# Minibinder design against a Cohaesibacter Tat signal sequence protein

The target is a Cohaesibacter protein annotated as a Tat (twin-arginine translocation) pathway signal sequence, possibly a single domain of it.

Its site consists mainly of strand residues (Glu64, Asp76 to Arg81, Phe95 to Pro98, Ser114 and Glu115, numbered along the sequence), with a few loop residues alongside.

Target sequence: MTTMKDYLKKLCFASLFTLAVADASANGTLGIELNNAVNHDSVCRLSFQIHNGLDHPLEAIGLEVVLLDKEGLATDFLMLRAGNMPKGKRRIRQFNLPDVNCNTLGEVLINDISECAAGDLDANGCLAALVPSSRIDIKLGL

Starting binder, 78 residues: MSEELREIKEFLARLARKKGGSSLMVIDEDDDPTTVVIYLPLSMDEEEMRELIRLLRKAQKENGYNFVVRRPKRFLRR

All structures and binding outcomes here are computational predictions, and none has been measured.

The binder's third strand pairs with the target's backbone at Phe77 and Met79, and its second helix lies across their side chains. Every mutation is in the binder. Each trial is built on and compared with the reference, the best design so far.

## Trial 1

With p.Leu56Val and p.Asn66Trp, the design is a poorer predicted binder. Helix residue 56 still touches target Met79. On the strand, Trp66 keeps asparagine's contacts and also reaches target Phe48 and Arg93. However, binder Ile53 and Phe67 lose side-chain contact with target Phe77 and Met79, respectively, which may outweigh the gains.

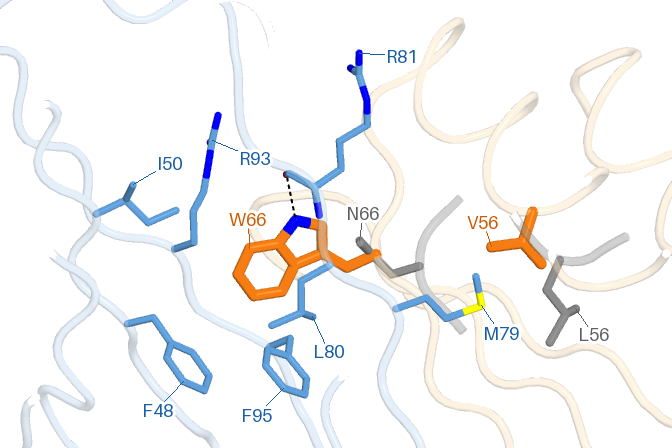
p.Leu56Val and p.Asn66Trp near target Met79, Leu80 and Phe95, with old side chains gray, new ones orange and target residues blue. In every panel, a dashed line is a polar contact in that particular model; some don't hold up in repeat predictions, and the text doesn't count them.

## Trial 2

Combining p.Leu56Phe with p.Asn66Glu comes out far behind in the prediction. The reference's Leu56 touches target Met79, and Asn66 hydrogen-bonds to the backbone of target Arg81. The variant has no reliable placement, so the effects of added bulk and charge cannot be traced.

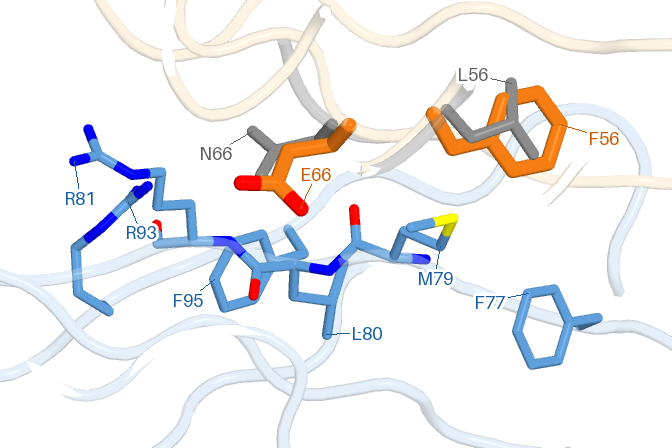
p.Leu56Phe and p.Asn66Glu, overlaid on the reference pose near target Met79 and Arg81.

## Trial 3

The pair p.Leu56Asn and p.Arg57Ser is inferior by the score. No dependable pose emerges. Asparagine puts a polar group where leucine meets target Met79, and serine cannot reproduce the helix arginine's salt bridges to target Glu64 and Asp112. Either could matter.

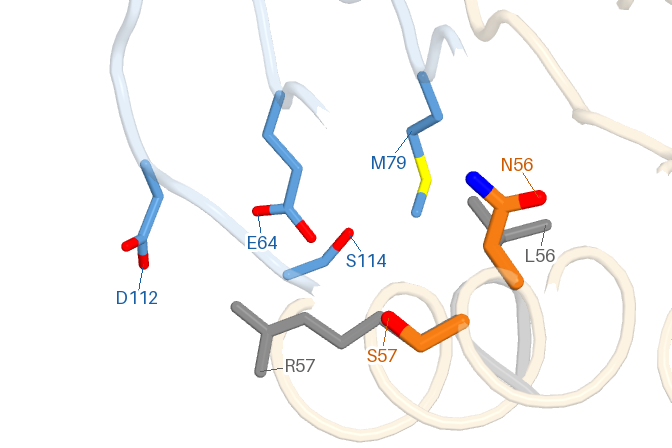
p.Leu56Asn and p.Arg57Ser, overlaid on the reference pose near target Glu64, Met79 and Asp112.

## Trial 4

Together, p.Asn66Arg and p.Phe67Arg are predicted to be very harmful. The original strand residues lie against target Leu80, Phe95 and Met79. Charged side chains probably suit this nonpolar patch badly, though the resulting pose is too uncertain to tell.

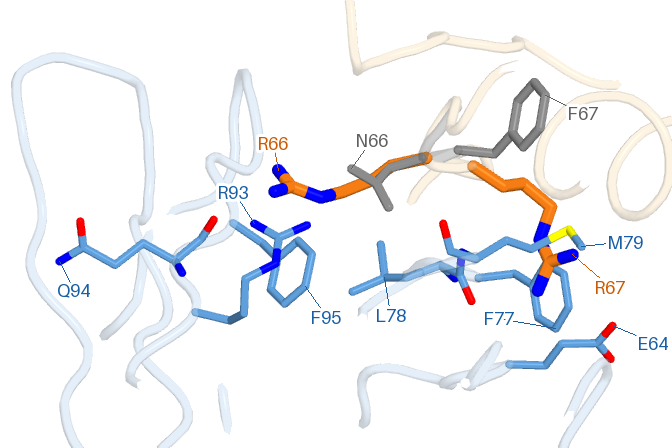
p.Asn66Arg and p.Phe67Arg, overlaid on the reference pose near target Met79 and Phe95.

## Trial 5

The modelled interaction gets much weaker with p.Leu56Gln and p.Asn66Gln. The binder cannot be placed with confidence. Position 56 again turns polar beside target Met79, while the longer amide at 66 may fit less well by target Leu80 and Arg81.

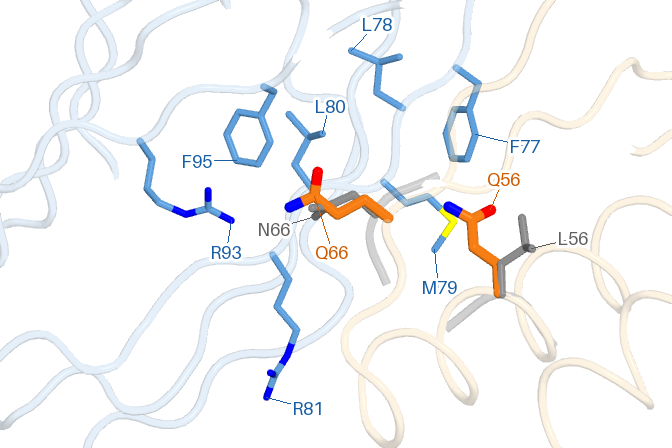
p.Leu56Gln and p.Asn66Gln, overlaid on the reference pose near target Met79, Leu80 and Arg81.

## Trial 6

With p.Met49Phe and p.Asn63His, the design is superior by the score and becomes the reference. Neither position in the second helix touches the target consistently, before or after, and binder Gln60 loses its packing against target Met79. The contacts do not explain the gain.

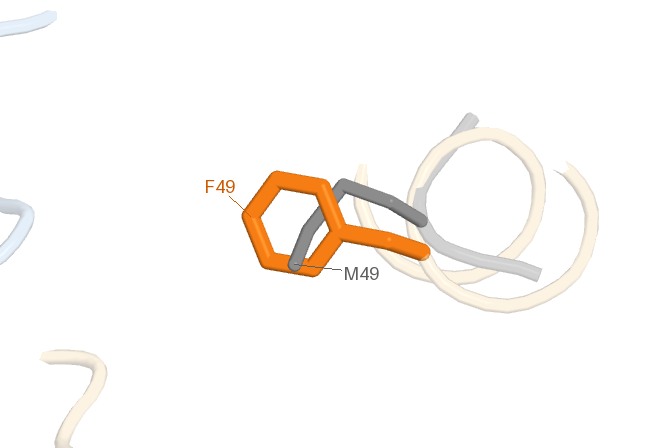
p.Met49Phe, with no target residue near enough to draw.

## Trial 7

Adding p.Lys19His and p.Leu56Met makes a better predicted binder, and both are carried forward. Position 19, in the first helix, has no steady target contact. Met56, like leucine, meets target Met79.

Elsewhere, binder Phe49 now reaches target Phe77, binder Thr35 meets target Pro98, and binder Asp32 replaces Asp31 in hydrogen-bonding to target Asn96. Flexible, nonpolar methionine may help the helix settle, but its effect is not isolated.

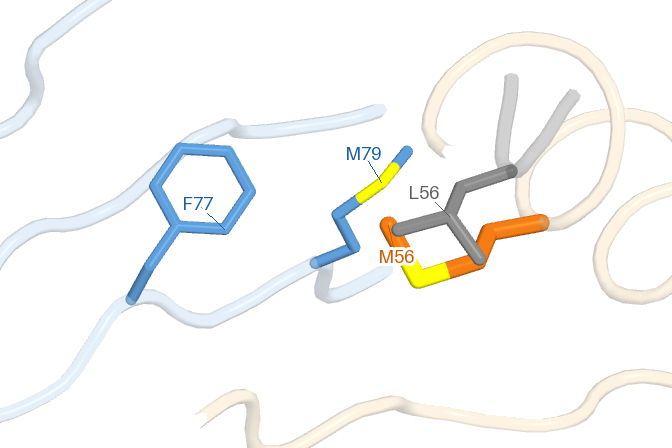
p.Leu56Met beside target Phe77 and Met79.

## Trial 8

The combination of p.Ile53Asn and p.Arg70Gln falls far behind in the prediction. Helix residue 53 trades packing against target Phe77 and Met79 for a hydrogen bond to target Glu64. On the strand, Gln70 still bonds to the backbone of target Pro98, but the salt bridge to target Asp76 becomes a neutral hydrogen bond. These bonds seem poor substitutes for nonpolar cover and paired charges.

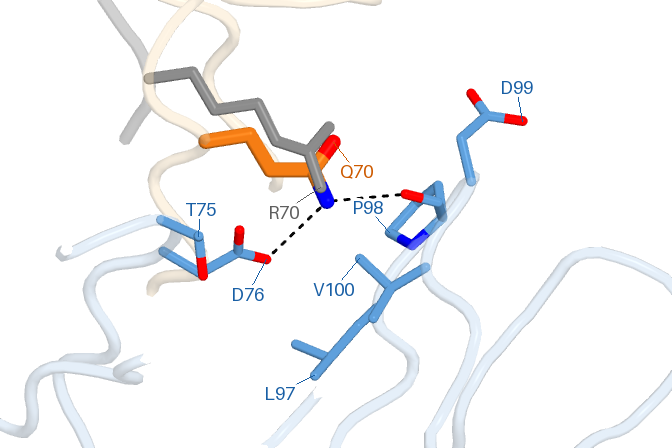
p.Arg70Gln near target Asp76 and Pro98.

## Trial 9

With p.Ile53Tyr and p.Arg70Tyr, the design is far inferior by the score. Tyr53 keeps isoleucine's contacts and adds a hydrogen bond to target Glu64. Tyr70 gains packing against target Pro98 and Val100 but cannot form the salt bridge to target Asp76. That loss, shared with trial 8, is a plausible cause.

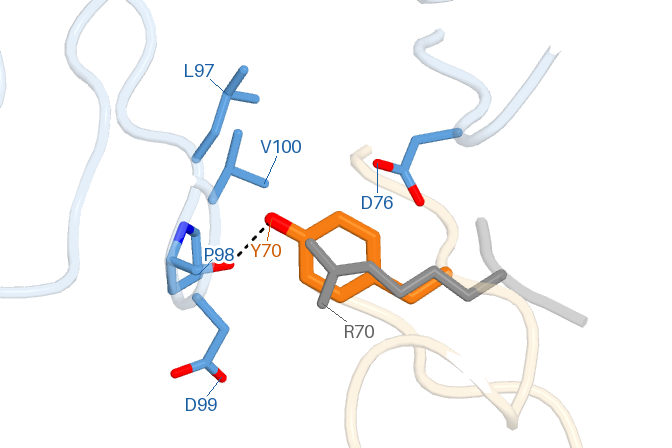
p.Arg70Tyr near target Asp76, Pro98 and Val100.

## Trial 10

Introducing p.Lys61Asp and p.Val68Tyr greatly weakens the modelled interaction. Helix residue Lys61 only grazes target Glu115, but aspartate puts a like charge beside it. Strand residue 68 extends from target Leu78 to Asn96, Leu97 and Pro98, while binder Asp32 and Thr35 lose their contacts there. Repulsion, crowding or both may be responsible.

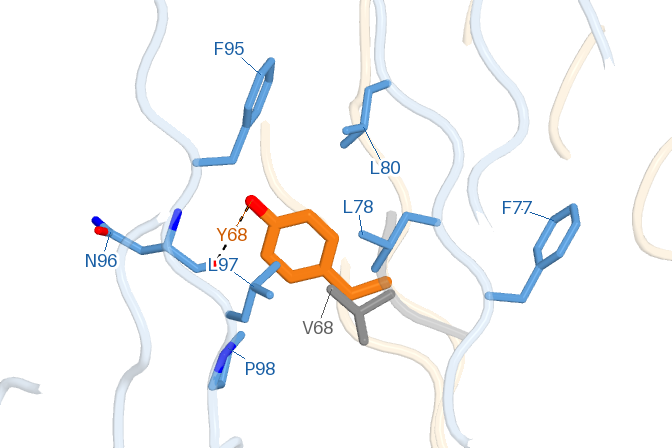
p.Val68Tyr near target Leu78, Asn96 and Pro98.

## Trial 11

The mutations p.Val69Asn and p.Arg70Glu give a much poorer predicted binder. No trustworthy pose is found. Val69 normally pairs with target Phe77's backbone and rests against that residue, a role likely to suit a strand-favoring, nonpolar side chain. Glu70 would also face target Asp76 with the same charge.

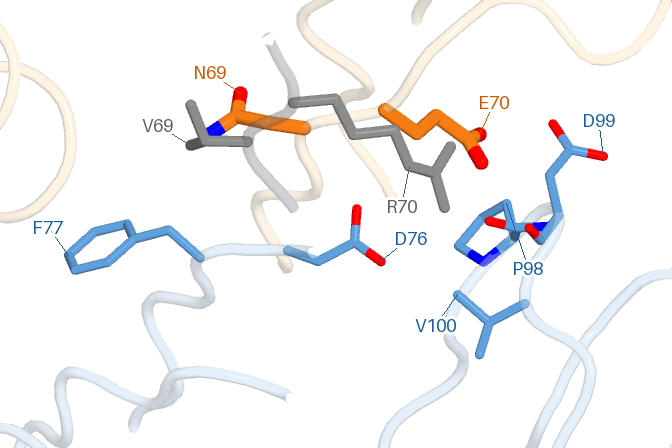
p.Val69Asn and p.Arg70Glu, overlaid on the reference pose near target Asp76 and Phe77.

## Trial 12

Pairing p.Met56Phe with p.Arg57Thr is predicted to do considerable harm. Phe56 still touches target Met79, but Thr57 scarcely reaches the target and loses arginine's hydrogen bond to the backbone of target Ser114. The binder shifts, perhaps because of the rigid ring or the shorter reach.

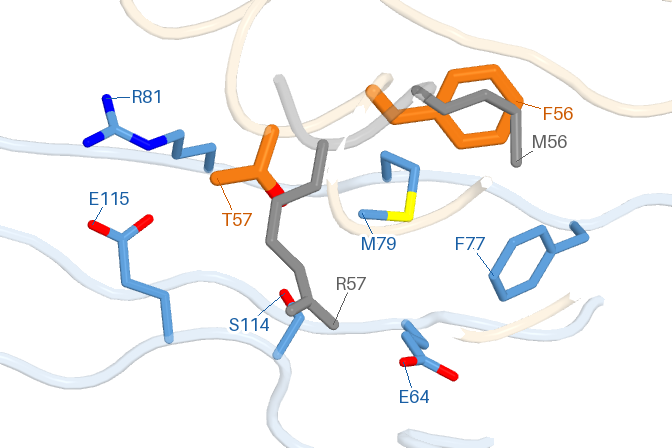
p.Met56Phe and p.Arg57Thr near target Met79 and Ser114.

## Trial 13

The design with p.Phe49Trp and p.Phe67Met comes out far behind in the prediction. Trp49 loses phenylalanine's contact with target Phe77, whereas Met67 preserves both backbone pairing and packing with target Met79. The pose moves and binder Arg57 loses its bond to target Ser114, suggesting that side-chain shape matters as well as nonpolar character.

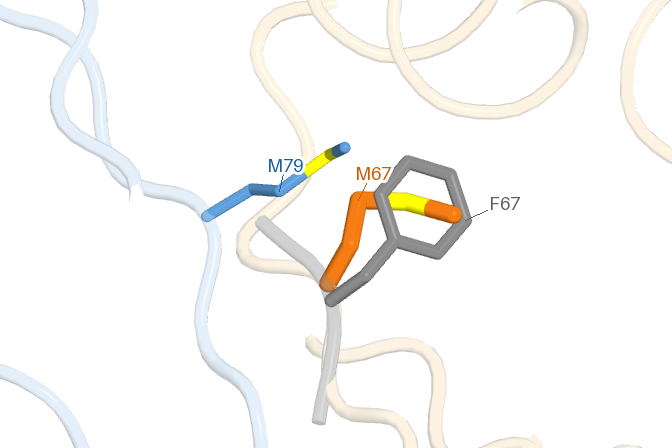
p.Phe67Met beside target Met79, with the old binder overlaid on the new pose.

## Trial 14

With p.Asp32Leu and p.Arg70Tyr, the modelled interaction is much weaker. Leucine cannot keep loop residue 32's side-chain hydrogen bond to target Asn96, and Tyr70 again gives up the salt bridge to target Asp76. Binder Phe49 and Ile53 also lose some packing, so several losses may contribute.

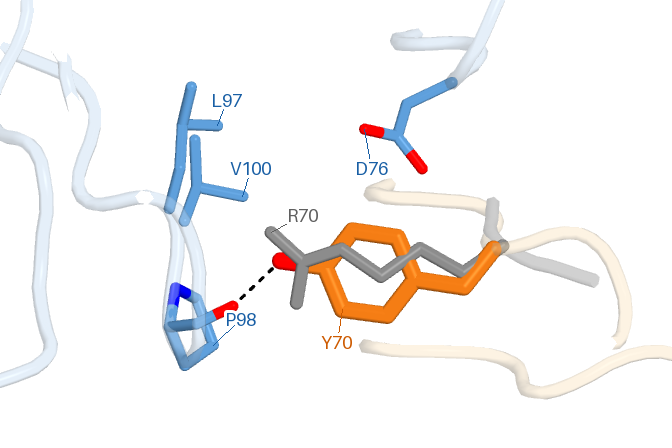
p.Arg70Tyr near target Asp76 and Pro98, with the old binder overlaid on the new pose.

## Trial 15

Together, p.Tyr39Phe and p.Phe67Arg are far inferior by the score. The complex has no reliable pose. Tyr39, on the second strand, only brushes target Asp99, whereas Phe67 lies against target Met79. As in trial 4, a charge at 67 is a reasonable suspect.

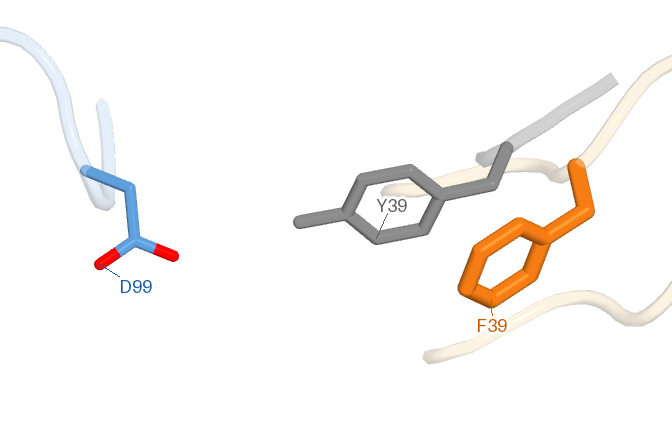
p.Tyr39Phe, overlaid on the reference pose near target Asp99.

## Trial 16

Combining p.Arg57Gly with p.Arg70Tyr yields a much poorer predicted binder. Its placement is uncertain. The mutations remove the arginines that engage target Ser114 and Asp76, and glycine may also destabilize the helix.

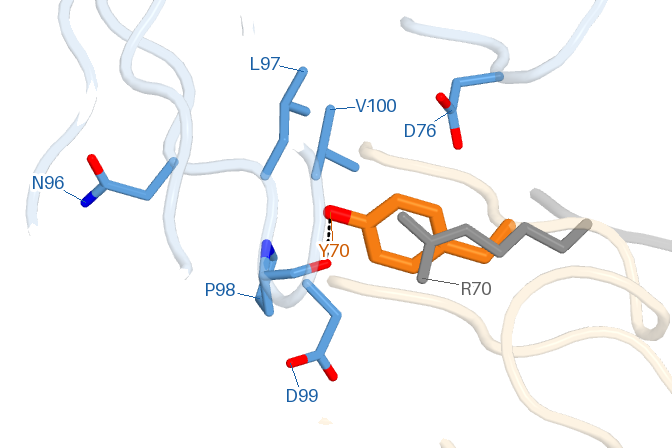
p.Arg70Tyr near target Asp76, Pro98 and Val100.

## Trial 17

With p.Asp31Glu and p.Glu62Lys, the design comes out ahead in the prediction, and both are kept. Neither loop position 31 nor helix position 62 has a steady target contact before or after, so the contacts leave this gain unexplained.

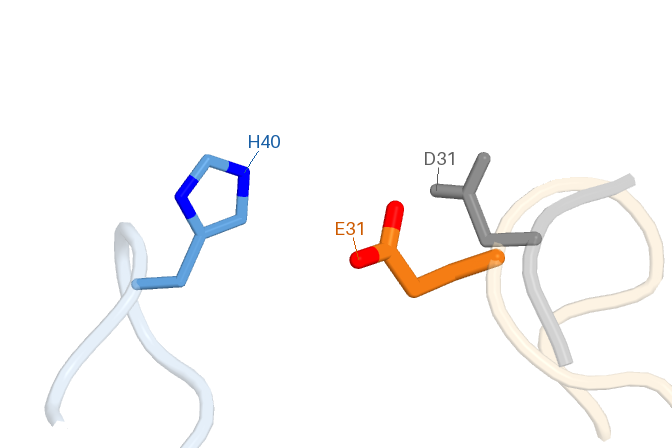
p.Asp31Glu with target His40.

## Final design

The design from trial 17 is the best overall, a far better predicted binder than the start, with a confidently modelled interface. It carries p.Lys19His, p.Asp31Glu, p.Met49Phe, p.Leu56Met, p.Glu62Lys and p.Asn63His.

Final sequence: MSEELREIKEFLARLARKHGGSSLMVIDEDEDPTTVVIYLPLSMDEEEFRELIRLMRKAQKKHGYNFVVRRPKRFLRR

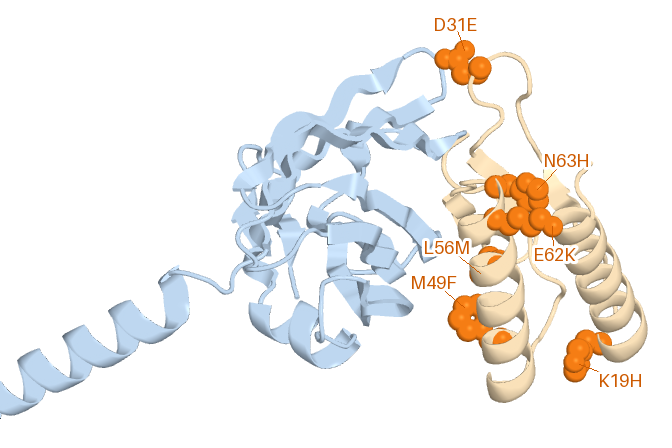
The final complex, with the target pale blue, the binder pale orange and side chains that differ from the start as orange spheres.

## What this target wants

Every trial changes two residues, so preferences at single positions are inferences.

The predictions favor a binder strand paired with target Phe77 and Met79. It carries compact, polar Asn66, aromatic Phe67 and small, nonpolar Val68 and Val69. It also needs the positive charge of Arg70 opposite target Asp76, since every variant lacking it falls far behind.

On the helix, the predictions favor nonpolar Phe49, Ile53 and Met56 covering target Phe77 and Met79. Long, polar Arg57, Gln60 and Lys61 reach target Ser114, Arg81 and Glu115, respectively. At the edge, binder Asp32 hydrogen-bonds to target Asn96, and binder Thr35 and Val37 meet target Pro98.

The predictions argue against polar or charged replacements at binder positions 53, 56, 67 and 69, shorter side chains at 57, and acidic residues facing target Asp76 or Glu115. Larger aromatic side chains also warrant caution, as they often add contacts without improving predicted binding.